A valine on a loop of small ribosomal subunit protein eS24 marks the site studied here, where the side chains of an 84-residue minibinder gather around it. All structures and binding effects that follow come from computation rather than measurement.

Target sequence: MGIKMLEKLSESRNDVIGRSELILVADVDGGTPSRGETIKAVSELLKIDTNRLALVRIKPSFGSSKTLINVRVYDTPEALLIFEPRYRLIRQGLLEPKKEKGRAAS

Starting binder: TPKENIKELIELLEELKERFPPKAKKKIDEAIKEVKEYLKELESEESTPGSGPPTLPPTPPEVTVEEIRAIFAALIKALFKALA

A model of the two together, with the target as the first chain:
């Protein structure tokens, strides 16, 4: 049903960009957690507002309650808004989708 | 690995500019050019370790990284204003 444990496994820092890429492991009950549940749990673990976090990937493991999570942490919310693609910002609730906007074609 | 970090920044900036209008692309290109010049200075210094200057000290890597970070920070602020 949810994330029972969340722990940081590794961190790779690029201090020129002002960004860290983290790999976390979650012990989850009942399957892969939603992206909303995941980013909230990461935000609480790291004590970092979601406006500085980008949820890149959630990768479940077959036959295990473990799920791998790739997160990017930016030093400033401005950097996140600039570097992350718009669809990811919308998915995380950091940017509102345009009203009646057609789907982008190729 | 400051050189690797700088190269990653350049790749990120090149990727980023495709998502911005022409005036912003120009600012990104200018930043890329400046960052590449600083990277070139770092690579040149590394390529000639035994020919360390009898007259001029080489630029320390920390100073070059700080200058690139300043260029990047200024670019971020300019791009953020363009989005707002």
């Amino acid at each position: 049903m949810g994330i029972k444990m969340l722990e940081k496994l590794s961190e790779s820092r690029n201090d020129v960009i002002g960004r860290s890429e983290l790999i976390l492991v979650a012990d989850v009950d009942g399957g892969t957690p939603s992206r909303g549940e995941t980013i909230k749990a990461v935000s609480e673990l790291l004590k970092i507002d979601t406006n500085r976090l980008a949820l890149v990937r959630i990768k479940p493991s077959f036959g295990s309650s473990k799920t791998l999570i790739n997160v990017r942490v930016y030093d400033t919310p401005e950097a996140l808004l600039i570097f992350e693609p718009r669809y990811r910002l919308i998915r995380q609730g950091l940017l509102e989708p345009k009203k009646e906007k057609g789907r982008a074609a190729s | 690995t400051p050189k690797e970090n700088i190269k990653e920044l350049i790749e990120l900036l090149e990727e980023l500019k495709e998502r911005f209008p022409p005036k912003a692309k120009k600012k990104i290109d200018e930043a890329i050019k400046e960052v590449k010049e600083y990277l070139k200075e770092l690579e040149s210094e590394e390529s000639t370790p035994g020919s360390g200057p009898p007259t001029l000290p080489p630029t320390p890597p920390e100073v070059t990284v700080e200058e690139i970070r300043a260029i990047f920070a200024a670019l971020i602020k300019a791009l953020f204003k363009a989005l707002a």

That valine is the target's V16, flanked in its loop by D15 and I17, with a helix carrying I82 and F83 nearby. The binder meets both patches with helices 1 and 3. Every mutation is made in the binder, on the best design so far.

## Variant 1

Problem: What does R19V, in helix 1, do?

Solution: Predicted affinity decreases. The binder's R19 hydrogen-bonds to the backbone of target I82 and F83. A valine side chain cannot do this, which may be why the variant has no reliable docked position.

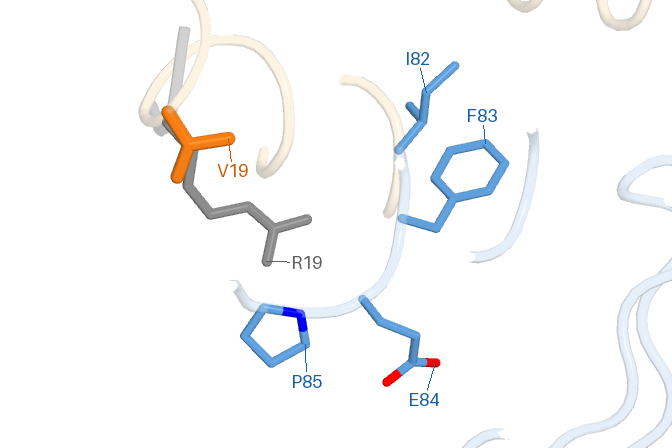
R19V near target I82 and F83, with the old side chain gray, the new one orange and target residues blue. Dashes in these pictures mark polar contacts in a single prediction; a bond that most other predictions lack is treated as absent in the text.

## Variant 2

Problem: How do L9E and L13I, both in helix 1, fare?

Solution: The pair is predicted to be deleterious, and its placement is uncertain. Originally, L9 rests on target V16 and I17, and L13 on target F83. Burying glutamate's charge there is plausibly costly, though L13I may contribute.

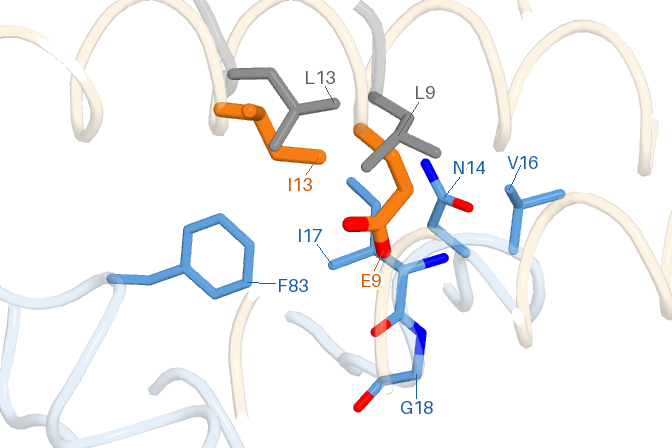
L9E and L13I with target V16, I17 and F83.

## Variant 3

Problem: What follows from N5I and L9F in helix 1?

Solution: Predicted affinity falls. The binder's N5 touches target N14 and V16, and L9 touches the target's V16 and I17. With no dependable model of the new complex, neither mutation can be singled out.

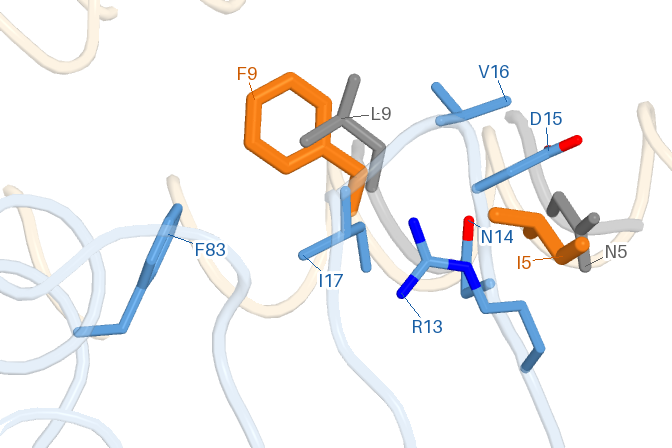
N5I and L9F with target N14, V16 and I17.

## Variant 4

Problem: What about R19K in helix 1 with F80A in helix 3?

Solution: The combination is predicted to be neutral and is not kept. Lysine still donates hydrogen bonds to the target backbone, now at I82 and E84. Alanine keeps contact with target E78 but loses L81, and binder L13 leaves target F83.

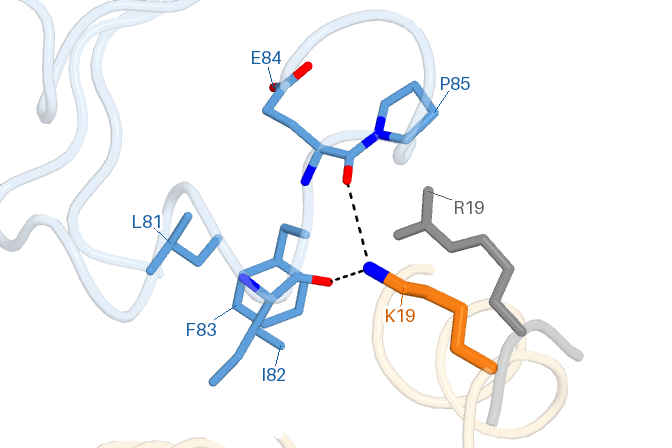
R19K with target I82, F83 and E84.

## Variant 5

Problem: How does the design respond to L13P and L16A in helix 1?

Solution: Predicted affinity decreases, and no clear binding mode emerges. Both leucines touch target F83, and L16 also meets target I82. Proline may distort the helix, while alanine offers less nonpolar surface.

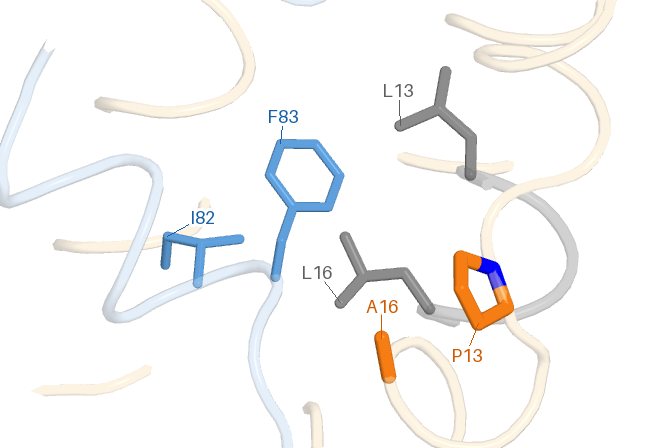
L13P and L16A with target I82 and F83.

## Variant 6

Problem: Do N5M and L12K, in helix 1, change anything?

Solution: Together they are predicted to be deleterious, leaving the docking unresolved. Methionine replaces a polar residue beside target N14. Lysine brings charge to where L12 lies against target I17 and F83, perhaps the greater liability.

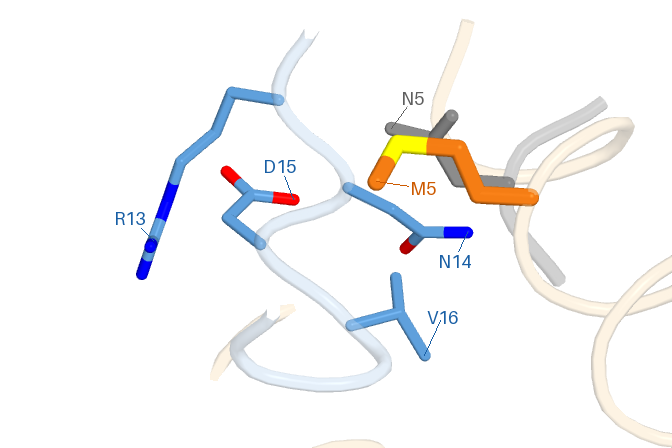
N5M with target N14 and V16.

## Variant 7

Problem: What happens with V65N and I68D in helix 3?

Solution: Predicted affinity drops. Both original side chains nestle against target V16, and polar replacements probably suit its hydrocarbon surface poorly. The variant cannot be placed with confidence.

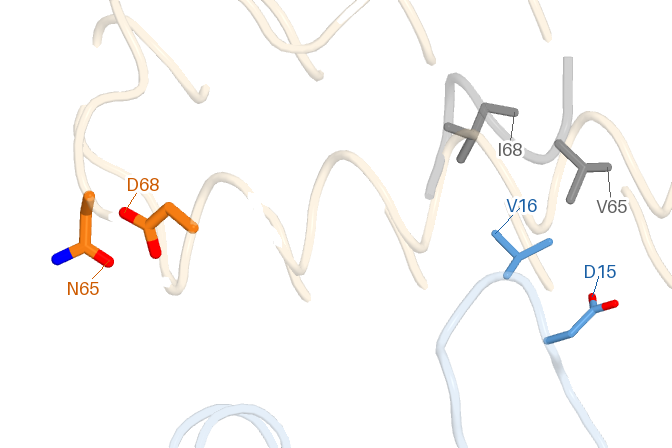
V65N and I68D with target D15 and V16.

## Variant 8

Problem: What is the effect of L12F alone, in helix 1?

Solution: It is predicted to be deleterious. Leucine fits against target I17 and F83, whereas the variant finds no convincing fit. Both side chains are hydrophobic, so size or shape seems to matter.

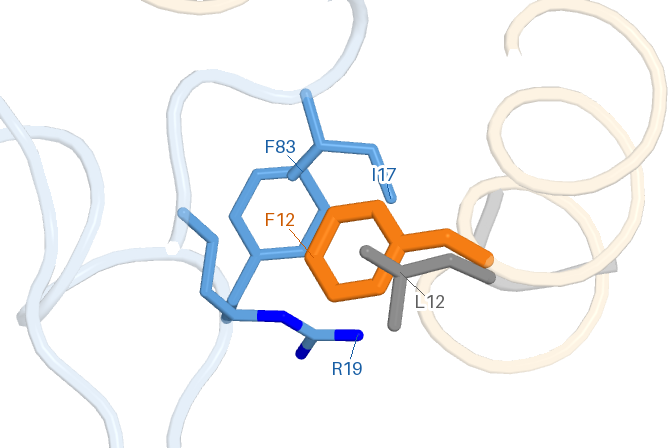
L12F with target I17 and F83.

## Variant 9

Problem: How do L9F in helix 1 and F72W in helix 3 combine?

Solution: Predicted affinity decreases. The binder's L9 and F72 both touch target I17, so enlarging them together may crowd it. The new arrangement is too uncertain to confirm this.

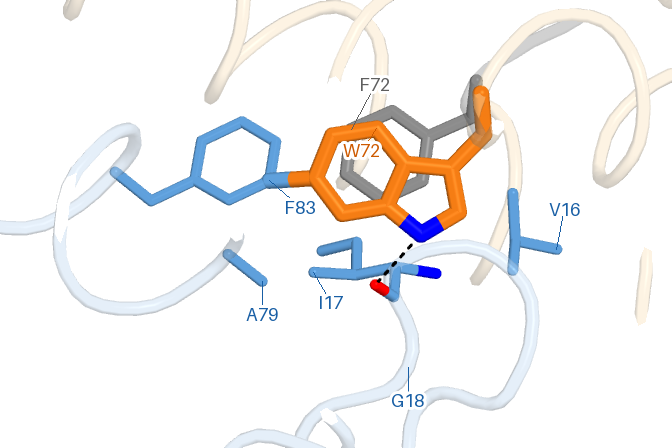
F72W with target I17 and F83.

## Variant 10

Problem: What comes of I76V in helix 3 and L83V near the binder's C-terminus?

Solution: Predicted affinity is about the same, and neither mutation is carried forward. V76 keeps target E78 and I82 but gives up A79 and F83. The binder's L83 only grazes target I82, so valine has little to lose there.

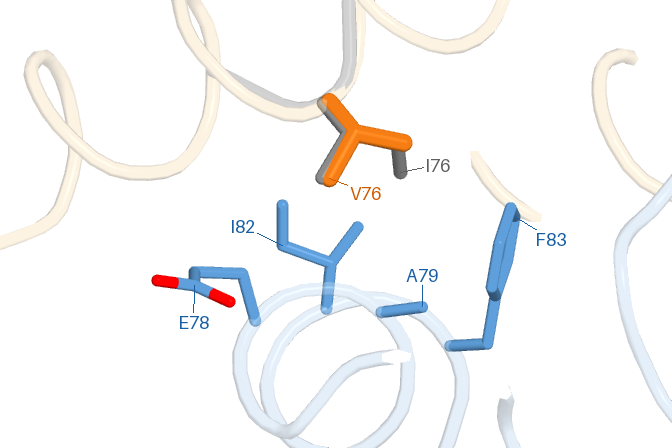
I76V with target E78, A79, I82 and F83.

## Variant 11

Problem: What does the charge reversal E8R do in helix 1?

Solution: It lowers predicted affinity. The binder's E8 forms a salt bridge with target R19 and a hydrogen bond with target N14, despite the target's nearby E21. Arginine would probably repel target R19, though its position is unresolved.

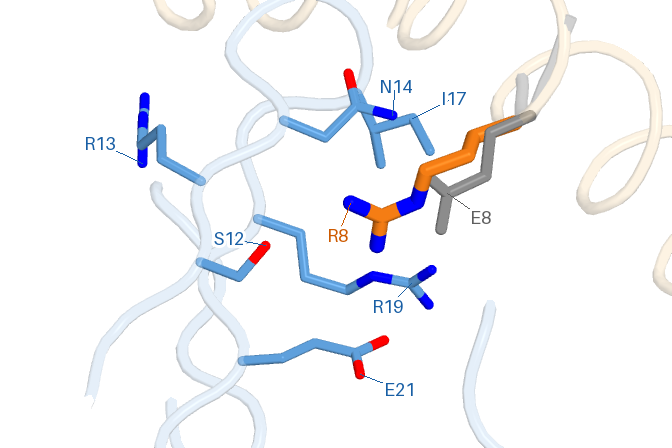
E8R with target N14, R19 and E21.

## Variant 12

Problem: How does F80I, in helix 3, compare?

Solution: It is predicted to be neutral, so the starting binder remains the best design so far. Isoleucine keeps target E78 and trades L81 for I82, apparently an even exchange.

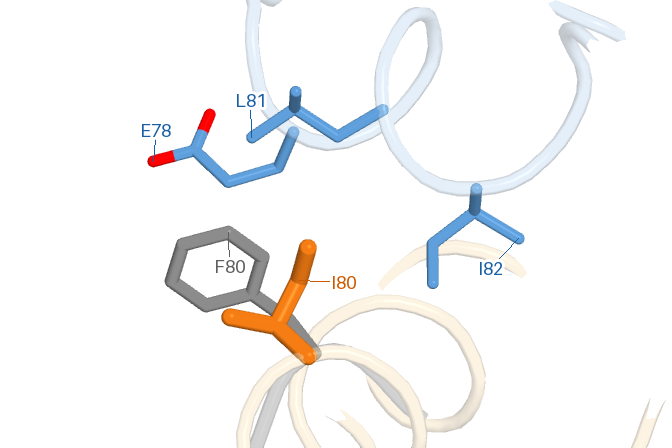
F80I with target E78, L81 and I82.

## Variant 13

Problem: What results from F72R in helix 3?

Solution: Predicted affinity increases greatly, and F72R is carried forward. Arginine retains phenylalanine's packing against target I17 and F83 and adds hydrogen bonds to the backbone of target V16 and I17. Its long stem likely stands in for the ring while its tip satisfies the loop's carbonyls. Elsewhere, binder R19 gains a hydrogen bond to the target's E84 backbone and contact with P85, while binder L13 loses target F83.

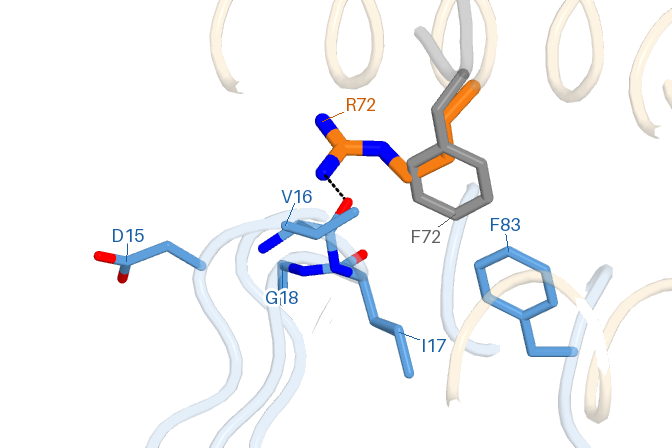
F72R with target V16, I17 and F83.

## Variant 14

Problem: What does I68L, in helix 3, do to this design?

Solution: Predicted affinity decreases sharply. Either side chain touches target V16, although binder R69 now loses its contact with that valine. Branching may matter, but the contacts do not explain so large an effect.

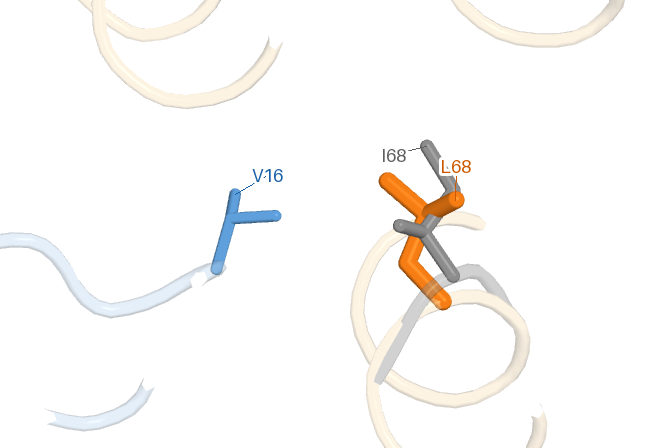
I68L with target V16.

## Variant 15

Problem: How do L9F in helix 1 and F80M in helix 3 fare?

Solution: They are predicted to be beneficial, and both are kept. F9 adds target F83 to its contacts with V16 and I17, and M80 adds target E78 to L81 and I82. This wider packing may outweigh the losses: binder R19 and R72 drop their hydrogen bonds to target E84 and V16 respectively, and binder R69 stops packing against target D15. L9F also appears in variants 3 and 9, with other partners and without R72, so its own contribution is unknown.

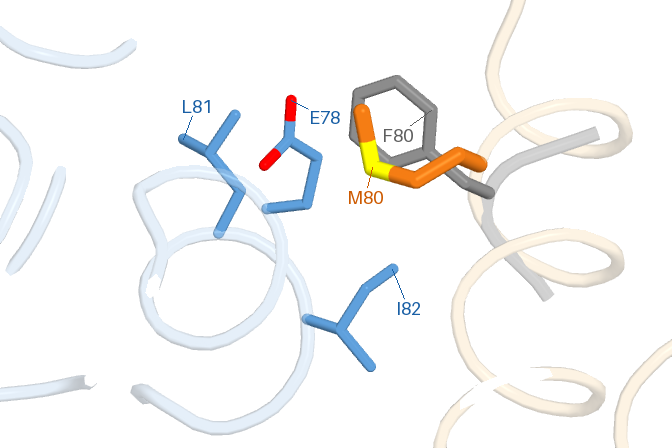
F80M with target E78, L81 and I82.

## Variant 16

Problem: What about P2F, at the start of helix 1?

Solution: Predicted affinity declines. Proline only brushes target V16, whereas phenylalanine leans on it, and binder R72 gains hydrogen bonds to the target's D15 and V16 backbone. However, binder V65 loses target V16, and binder R69 loses its bond to target D15 while moving away from target R13. The ring may displace more useful contacts than it adds.

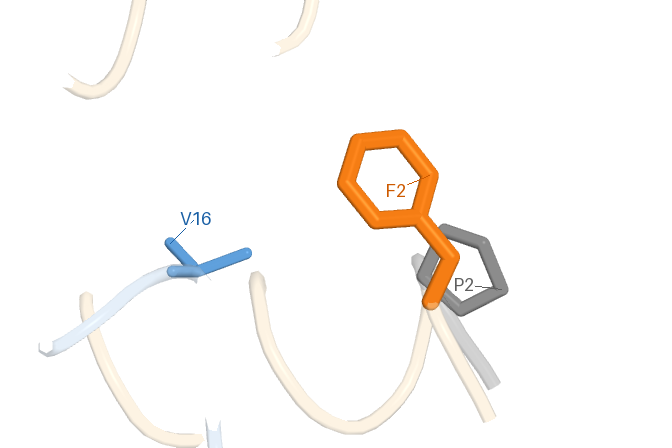
P2F with target V16.

## Variant 17

Problem: What happens with N5D and L16I in helix 1?

Solution: Predicted affinity increases, and both are retained. D5 preserves asparagine's backbone hydrogen bond to target N14 and its packing against N14 and V16. The binder's I16 keeps target F83 but releases I82. Binder R72 regains its bond to the target's V16 backbone, which may help, though neither mutation can take the credit alone.

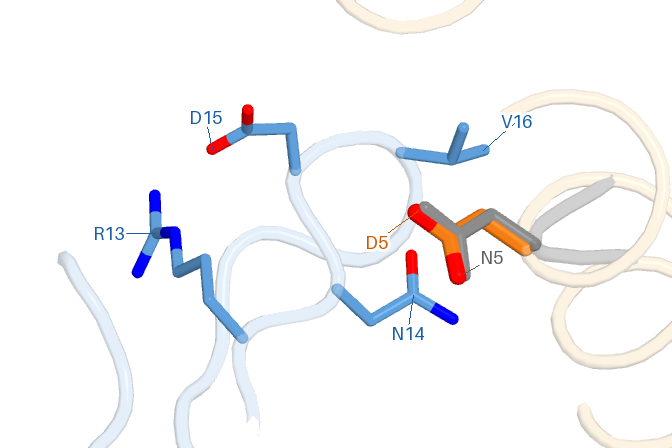
N5D with target R13, N14 and V16.

## What the target wants

The best design overall carries N5D, L9F, L16I, F72R and F80M. Its interface is modelled with confidence, and its predicted affinity is far above that of the starting binder.

Final binder: TPKEDIKEFIELLEEIKERFPPKAKKKIDEAIKEVKEYLKELESEESTPGSGPPTLPPTPPEVTVEEIRAIRAALIKALMKALA

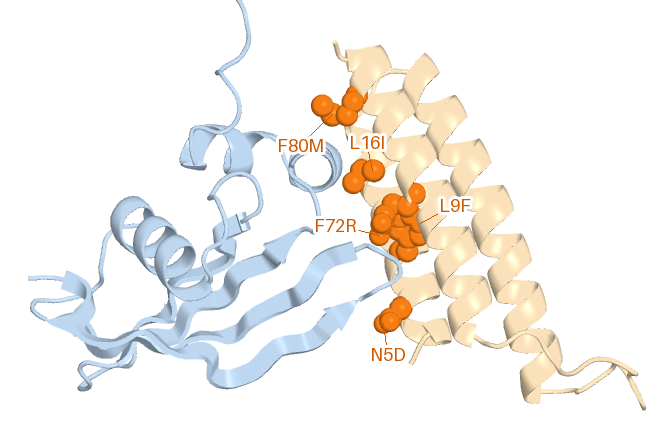
The final complex, with the target pale blue, the binder pale orange and side chains that differ from the start as orange spheres.

Above all, the predictions favor arginine at binder position 72, where it combines nonpolar packing with hydrogen bonds to the target loop's backbone. They also favor a long hydrogen-bond donor, arginine or lysine, at binder position 19, and glutamate at 8 facing the target's R19.

Around target V16, I17 and F83, they favor hydrophobic binder residues of particular shapes: L12 and I68, with V65, F9 and I16 supported only by paired mutations. Aspartate at 5 likewise rests on a pair, while positions 76 and 80 appear to tolerate smaller nonpolar side chains. The predictions argue against polar or charged residues at binder positions 9, 12, 65 and 68, proline at 13, phenylalanine at 2 or 12, and even the seemingly mild change to leucine at 68.